Biochemist: The target is a bacterial DUF3630 domain-containing protein.

Target sequence: MMKFTLEGNDCMPPISGGYLLIYRGSEEITVVSVPSPNFMADRYRDSVSENYDSFEDEKGNKFNINIWSSNVGVDWTLDVETEDGTLKEQIRVEYHANEF

Starting binder: SLSFEEKLARFMEKQKGLRERAKKNPRARKVLVDNTVQIIRVLLNLVNVEEVDIEKVREALSPLLPEDREKVVNIAKETIEEVKKRRAQ

Structure prediction before any mutation:
């Protein structure tokens, strides 16, 4: 059993939300909602919106995803539990902000 | 400029990739619905909600599965009423 964490961020606020695509090598393994922040809030802390999600792939790897959206951007962490010591180099996360 | 309903239809067109994923992947289906709701909430706060035609909203949402479409339409109706109440104050 091995554990690792990947972190990411983007300074483009997800005004109307978005999504993350998570890949293992060339294979897309999941999609996760990125919440829109509360733009009605006066203070940064009150603008924060979170999404927690978890997923297990067909190989038994366990993923825990935390996403924080605010009026200044988005941050995420991906915690992984695996038996595969090479998995960390295979995981890619793509952020897509919604457009309108 | 585009109406609310036209902007929503354009958004649905741009979501072709996620719409294709949603046909086979329940998680992608949930994400598509969530993102559509988020777009609707943002757009409704920027328009005169008295001018919104809910039947045109339903038409714009035709790419969604019928159950999802009706859920989103109901959320749009609720959001319209919330905006009306807020602006009346």
């Amino acid at each position: 059993m091995m554990k690792f964490t990947l972190e990411g961020n983007d300074c483009m606020p997800p005004i109307s939300g978005g999504y993350l695509l998570i890949y293992r090598g060339s294979e897309e393994i999941t999609v996760v909602s990125v919440p829109s922040p509360n733009f009605m809030a006066d203070r940064y802390r009150d603008s924060v919106s979170e999404n927690y999600d978890s997923f297990e792939d067909e190989k038994g790897n366990k993923f825990n995803i935390n996403i924080w959206s605010s009026n200044v951007g988005v941050d995420w962490t991906l915690d992984v539990e695996t038996e595969d010591g090479t998995l960390k180099e295979q995981i890619r996360v793509e952020y897509h902000a919604n457009e309108f | 400029s585009l109406s609310f309903e036209e902007k929503l239809a354009r958004f649905m067109e741009k979501q072709k990739g996620l719409r294709e994923r949603a046909k086979k992947n329940p998680r992608a289906r949930k994400v598509l619905v969530d993102n559509t709701v988020q777009i609707i909430r943002v757009l409704l706060n920027l328009v005169n909600v008295e001018e919104v035609d809910i039947e045109k909203v339903r038409e714009a949402l035709s790419p969604l599965l019928p159950e999802d479409r009706e859920k989103v339409v109901n959320i749009a109706k609720e959001t319209i009423e919330e905006v009306k109440k807020r602006r009346a104050q």

Structural biologist: All the structures and outcomes we discuss are computed predictions, plausible but unconfirmed by measurement.

Biochemist: In the first round, can the I39N variant out-bind the starting binder?

Structural biologist: No, it is predicted to tie, so the starting binder remains the parent. Its Ile39, on helix 2, rests against target Ser16 and Phe100. Asparagine gives up Phe100 but hydrogen-bonds to Ser16, while binder Gln15 gains a bond to target Asn98. The polar gains may offset the lost hydrophobic contact.

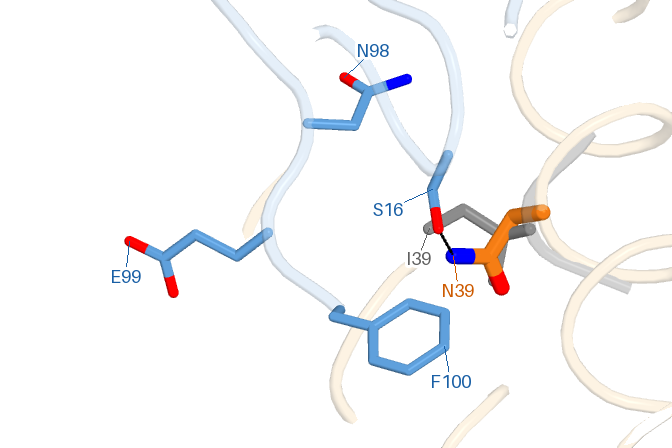
I39N is shown near target Ser16 and Phe100, with the old side chain gray, the new one orange and target residues blue. Here and below, any dashes link polar atoms that lie close in one sampled model; some don't hold up in repeat predictions, and the text doesn't count them.

Biochemist: Is binding preserved, improved, or reduced following N35D with Q38N?

Structural biologist: Reduced, in the model. The parent's Asn35 hydrogen-bonds to the target's Gly18 backbone and Asn98, and its Gln38 to the target's Val34 backbone and Ser36. Adding a charge and shortening an amide could disturb these bonds, but the variant cannot be placed reliably.

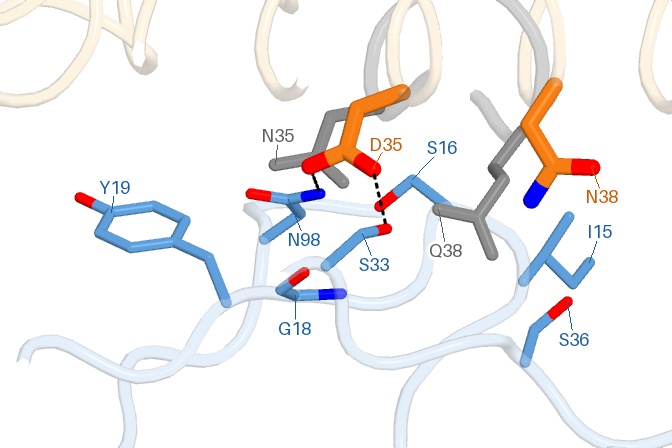
N35D and Q38N are shown with target Gly18, Ser36 and Asn98.

Biochemist: What consequence does R27Q have for binding?

Structural biologist: Predicted binding becomes weaker. Binder Arg27 forms a salt bridge with target Asp53, hydrogen-bonds to Thr30 and lies against Phe55. The variant's position is uncertain, but a shorter, neutral glutamine cannot supply that salt bridge.

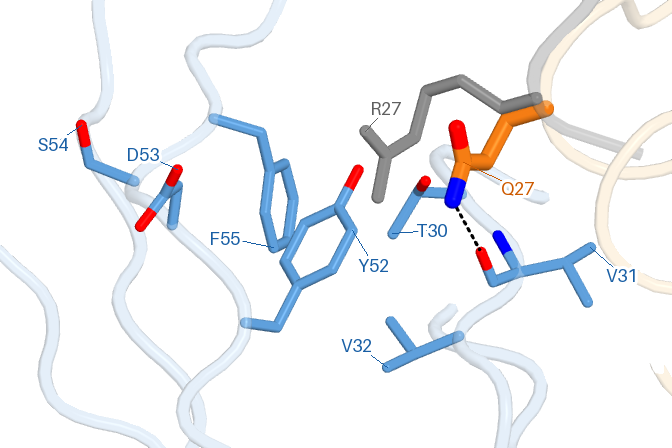
R27Q is shown with target Thr30, Asp53 and Phe55.

Biochemist: Is binding better after I39L with V42H, or not?

Structural biologist: It's predicted to be worse. Binder Ile39 and Val42 cover target loop residues, the former Ser16 and Phe100, the latter Ile15. Different branching and a polar ring may fit poorly there, though no dependable structure emerges to show it.

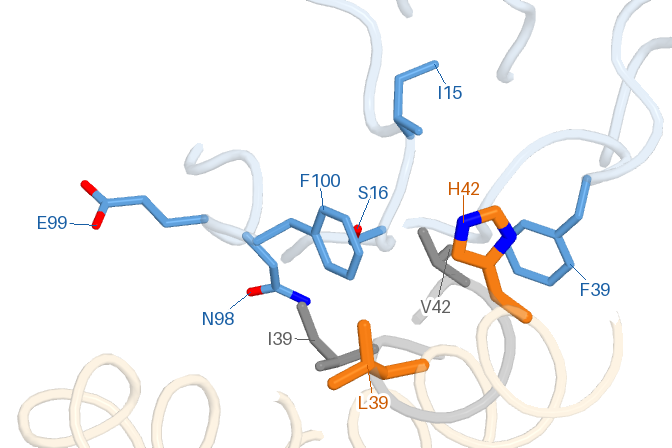
I39L and V42H are shown with target Ile15, Ser16 and Phe100.

Biochemist: Can a variant with N35S and P66E out-bind the parent?

Structural biologist: Yes, it is predicted to, and it becomes the parent. Binder Ser35 keeps the hydrogen bond to target Asn98 but loses Gly18, while binder Asp34 settles against target Ser33. Position 66, on helix 4, makes no lasting target contact either way. Replacing proline might steady that helix, but neither mutation can take sole credit.

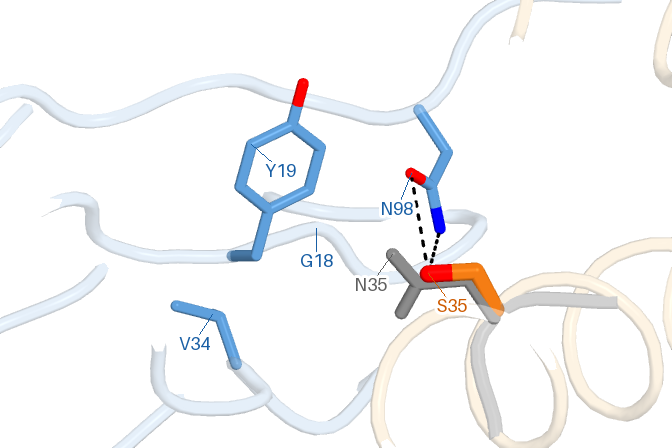
N35S is shown with target Gly18 and Asn98.

Biochemist: Do L18Y and D34T preserve, improve, or reduce binding?

Structural biologist: They reduce predicted binding. On binder helix 1, Tyr18 keeps leucine's contact with target Tyr19 and adds target Val31. However, binder Thr34 only grazes target Ser33, losing aspartate's hydrogen bond. Binder Arg21 and Gln38 also lose their packing against target Leu21 and Pro35, respectively. The losses seem to outweigh the gain.

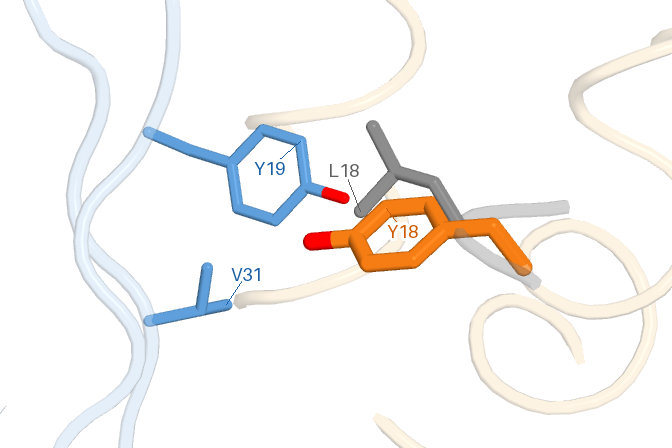
L18Y is shown with target Tyr19 and Val31.

Biochemist: What do R21V and D34S do to binding?

Structural biologist: It is expected to become far weaker, and no trustworthy arrangement emerges. The parent's Arg21, on helix 1, lies along target Leu21 and pairs with Glu28, and valine has neither the reach nor the charge. Binder Ser34 may also hold target Ser33 less well than aspartate does.

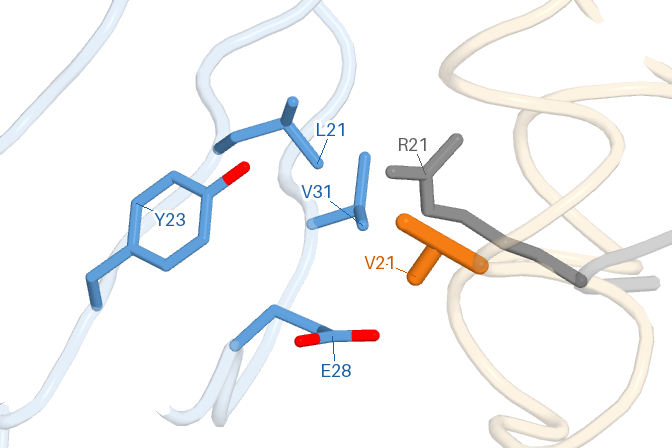
R21V is shown with target Leu21 and Glu28.

Biochemist: Is binding better after D34G with Q38L, or not?

Structural biologist: It's far worse in the prediction, with the binder's placement unresolved. Glycine removes the side chain that bonds to target Ser33 and may loosen helix 2. Leucine cannot reproduce binder Gln38's hydrogen bond to the target's Ser36 backbone.

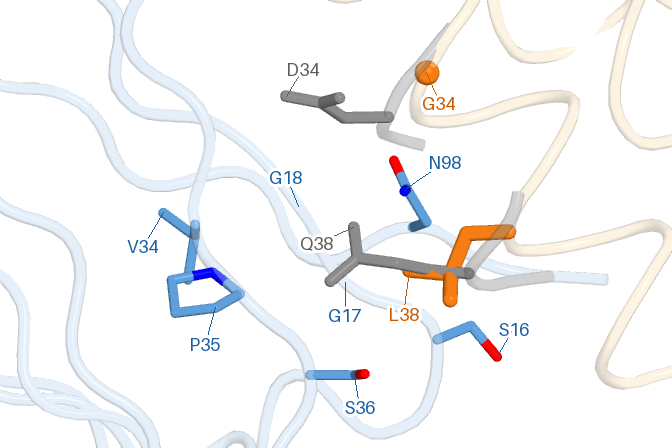
Q38L and D34G are shown with target Val34, Pro35 and Ser36.

Biochemist: Can R27Q, now alongside Ser35 and Glu66, out-bind the parent?

Structural biologist: No, its predicted binding falls short. Binder Gln27 bonds to the backbone of target Val31 but gives up Thr30, Asp53 and Phe55. Binder Phe11 gains target Phe100, while binder Asp34 loses its packing against Ser33. The new contacts apparently cannot replace arginine's.

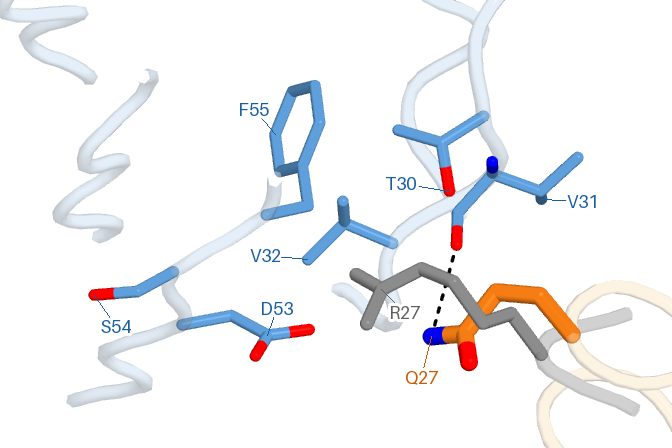
R27Q is shown with target Thr30, Val31 and Asp53.

Biochemist: Is binding preserved, improved, or reduced following R27H with D34L?

Structural biologist: Greatly reduced, by prediction. With no reliable structure, I can only infer why: histidine is short and mostly neutral, a poor partner for target Asp53, and leucine's side chain cannot hydrogen-bond to target Ser33.

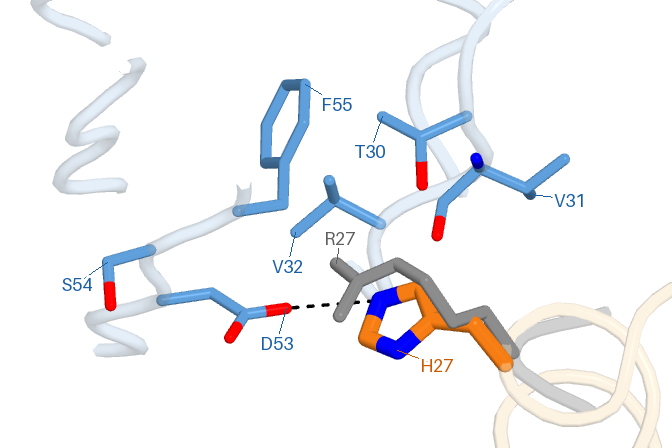
R27H is shown with target Thr30, Asp53 and Phe55.

Biochemist: What consequence do R27K and D34E have?

Structural biologist: Modelled binding becomes weaker. Binder Lys27 keeps the salt bridge to target Asp53 but loses Thr30 and Phe55. Binder Glu34 still bonds to target Ser33 but no longer nestles against it. Both charges are conserved, so shape probably matters too.

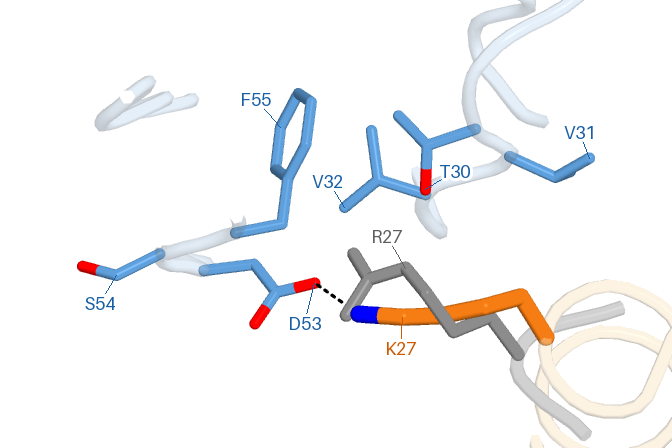
R27K is shown with target Thr30, Asp53 and Phe55.

Biochemist: Is binding better after I39W, or not?

Structural biologist: Better, yes, in the model, and this becomes the parent. Binder Ile39 touches target Ser16, Asn98 and Phe100. Tryptophan keeps Ser16 and hydrogen-bonds to the Glu99 backbone. A broad ring with an NH donor seems to suit these loops, even though binder Arg27 and Asp34 lose their packing against target Phe55 and Ser33.

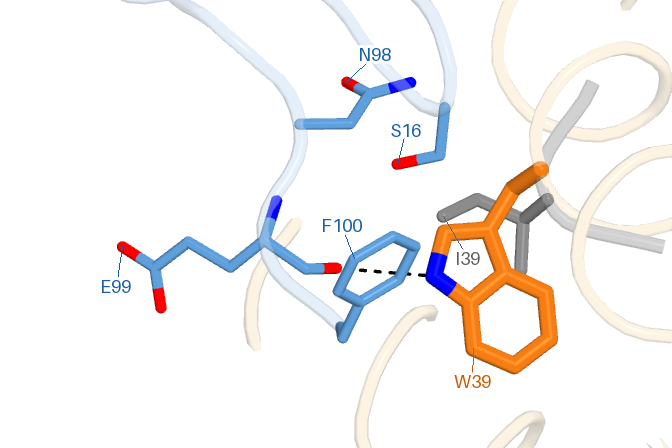
I39W is shown with target Ser16, Glu99 and Phe100.

Biochemist: Can a variant with S35N and N45Y out-bind that parent?

Structural biologist: Yes, it is predicted to, and both mutations carry forward. Binder Asn35 keeps the bond to target Asn98 and regains the Gly18 backbone. Binder Gln38 adds a bond to the target's Val34 backbone, and Trp39 meets target Phe100. In exchange, binder Lys14, Val31 and Asp34 lose contacts with target Glu99, Tyr19 and Ser33, respectively. Position 45, on helix 2, has no persistent target contact before or after, so its contribution is unclear.

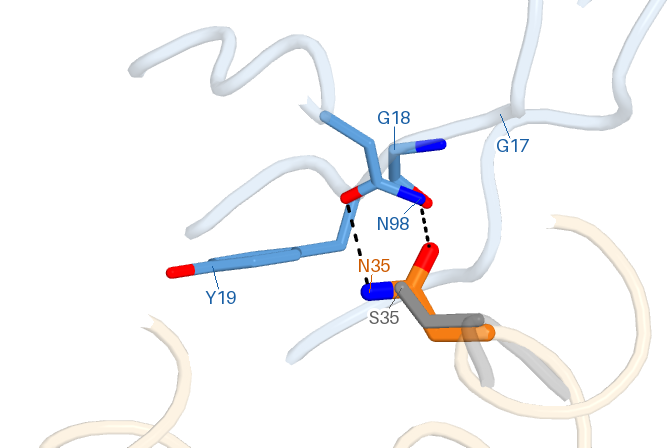
S35N is shown with target Gly18 and Asn98.

Biochemist: Does Q38I preserve, improve, or reduce binding?

Structural biologist: It sharply reduces predicted binding. Binder Gln38 bonds to the backbone of target Val34 and Ser36 while resting on Pro35. Isoleucine touches target Phe39 instead, and binder Asn35 loses its packing against Gly18. This single mutation suggests that the target's backbone here needs a polar partner.

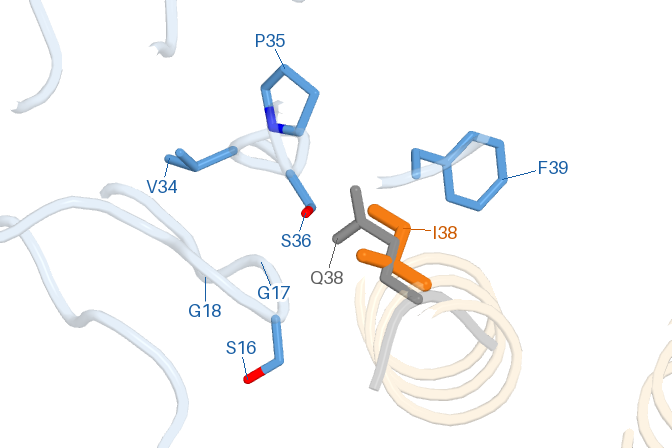
Q38I is shown with target Val34, Ser36 and Phe39.

Biochemist: What happens to binding with N35S and W39I?

Structural biologist: It is computed to become far weaker. Binder positions 35, 38 and 39 lose their bonds to the target backbone at Gly18, Val34 and Glu99. Ile39 still contacts the loops, and binder Val31 and Asp34 recover target Tyr19 and Ser33, but that apparently cannot compensate.

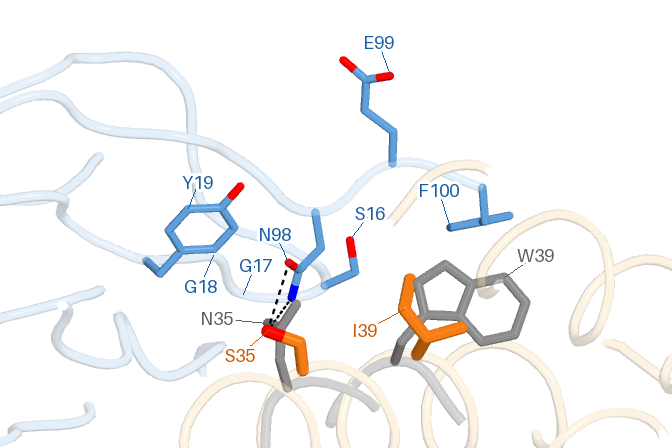
W39I and N35S are shown with target Gly18, Glu99 and Phe100.

Biochemist: Is binding better after A28I with Q38S, or not?

Structural biologist: It's predicted to be much worse. On helix 2, Ile28 meets target Val31 more fully than alanine does, but binder Ser38 only brushes target Ser16, Gly17 and Ser36. Serine is probably too short for glutamine's backbone bonds. Binder Leu18 and Arg21 also lose packing against the target's strands, so either mutation could contribute.

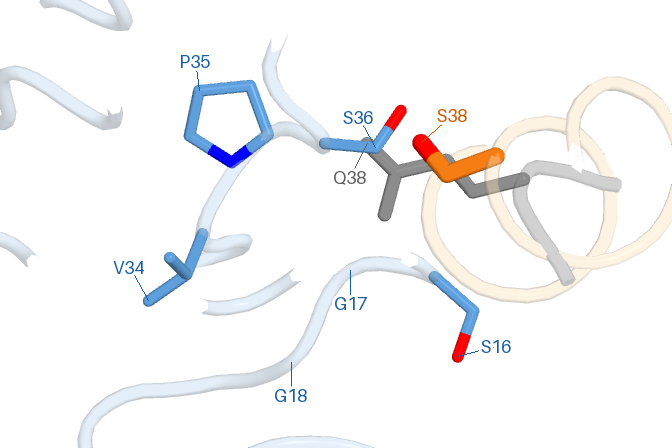
Q38S is shown with target Ser16, Gly17 and Ser36.

Biochemist: Can a variant with Q15K and L46F out-bind the parent?

Structural biologist: No, they roughly tie in the prediction, so the parent stays. Binder Lys15 bonds to target Asn98, where glutamine has no stable contact, and binder Phe46 adds target Phe39 to leucine's contact with Phe100. Binder Val31 and Asp34 regain target Tyr19 and Ser33, but Trp39 loses Phe100, perhaps offsetting the gains.

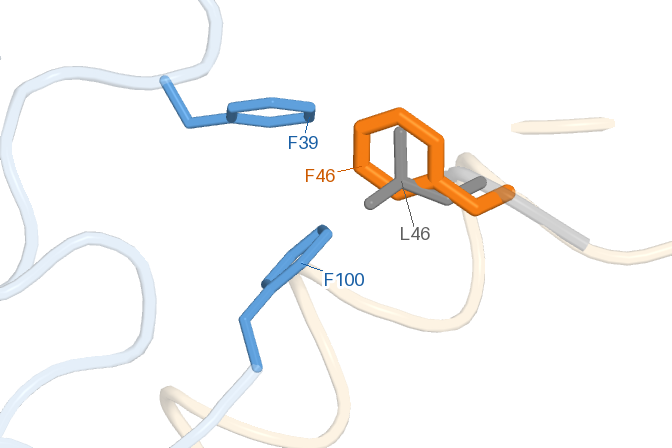
L46F is shown with target Phe39 and Phe100.

Biochemist: Which design is best overall?

Structural biologist: The one carrying I39W, N45Y and P66E, with Asn35 restored. It is predicted to bind far better than the start, with a confidently modelled interface.

Final binder: SLSFEEKLARFMEKQKGLRERAKKNPRARKVLVDNTVQWIRVLLYLVNVEEVDIEKVREALSPLLEEDREKVVNIAKETIEEVKKRRAQ

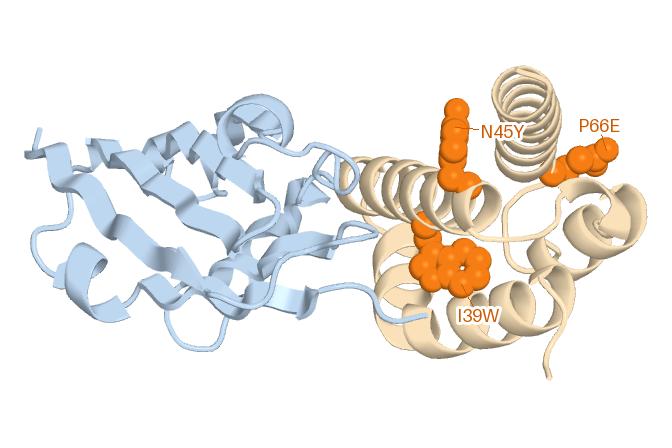
The final complex is shown with the target pale blue, the binder pale orange and side chains that differ from the start as orange spheres.

Biochemist: What does this target want from a binder?

Structural biologist: The predictions favor a helix 2 that hydrogen-bonds to the target's backbone, with Gln38 reaching Val34 and Ser36, and Trp39 reaching Glu99. Binder Asn35 adds target Gly18 and Asn98, although its advantage over serine is never isolated. Hydrophobic side chains at binder positions 42, 43 and 46 join Trp39 around target Phe100.

Along the target's strands, the predictions favor long, positive side chains, with binder Arg21 pairing with Glu28 and Arg27 with Asp53. Binder Leu18 and Val31 provide nonpolar packing nearby.

They argue against replacing Arg27 and against short or hydrophobic residues at binder position 38. Every variant that changes binder Arg21 or Asp34 also fares worse, though always alongside another mutation, so keeping both is the cautious choice.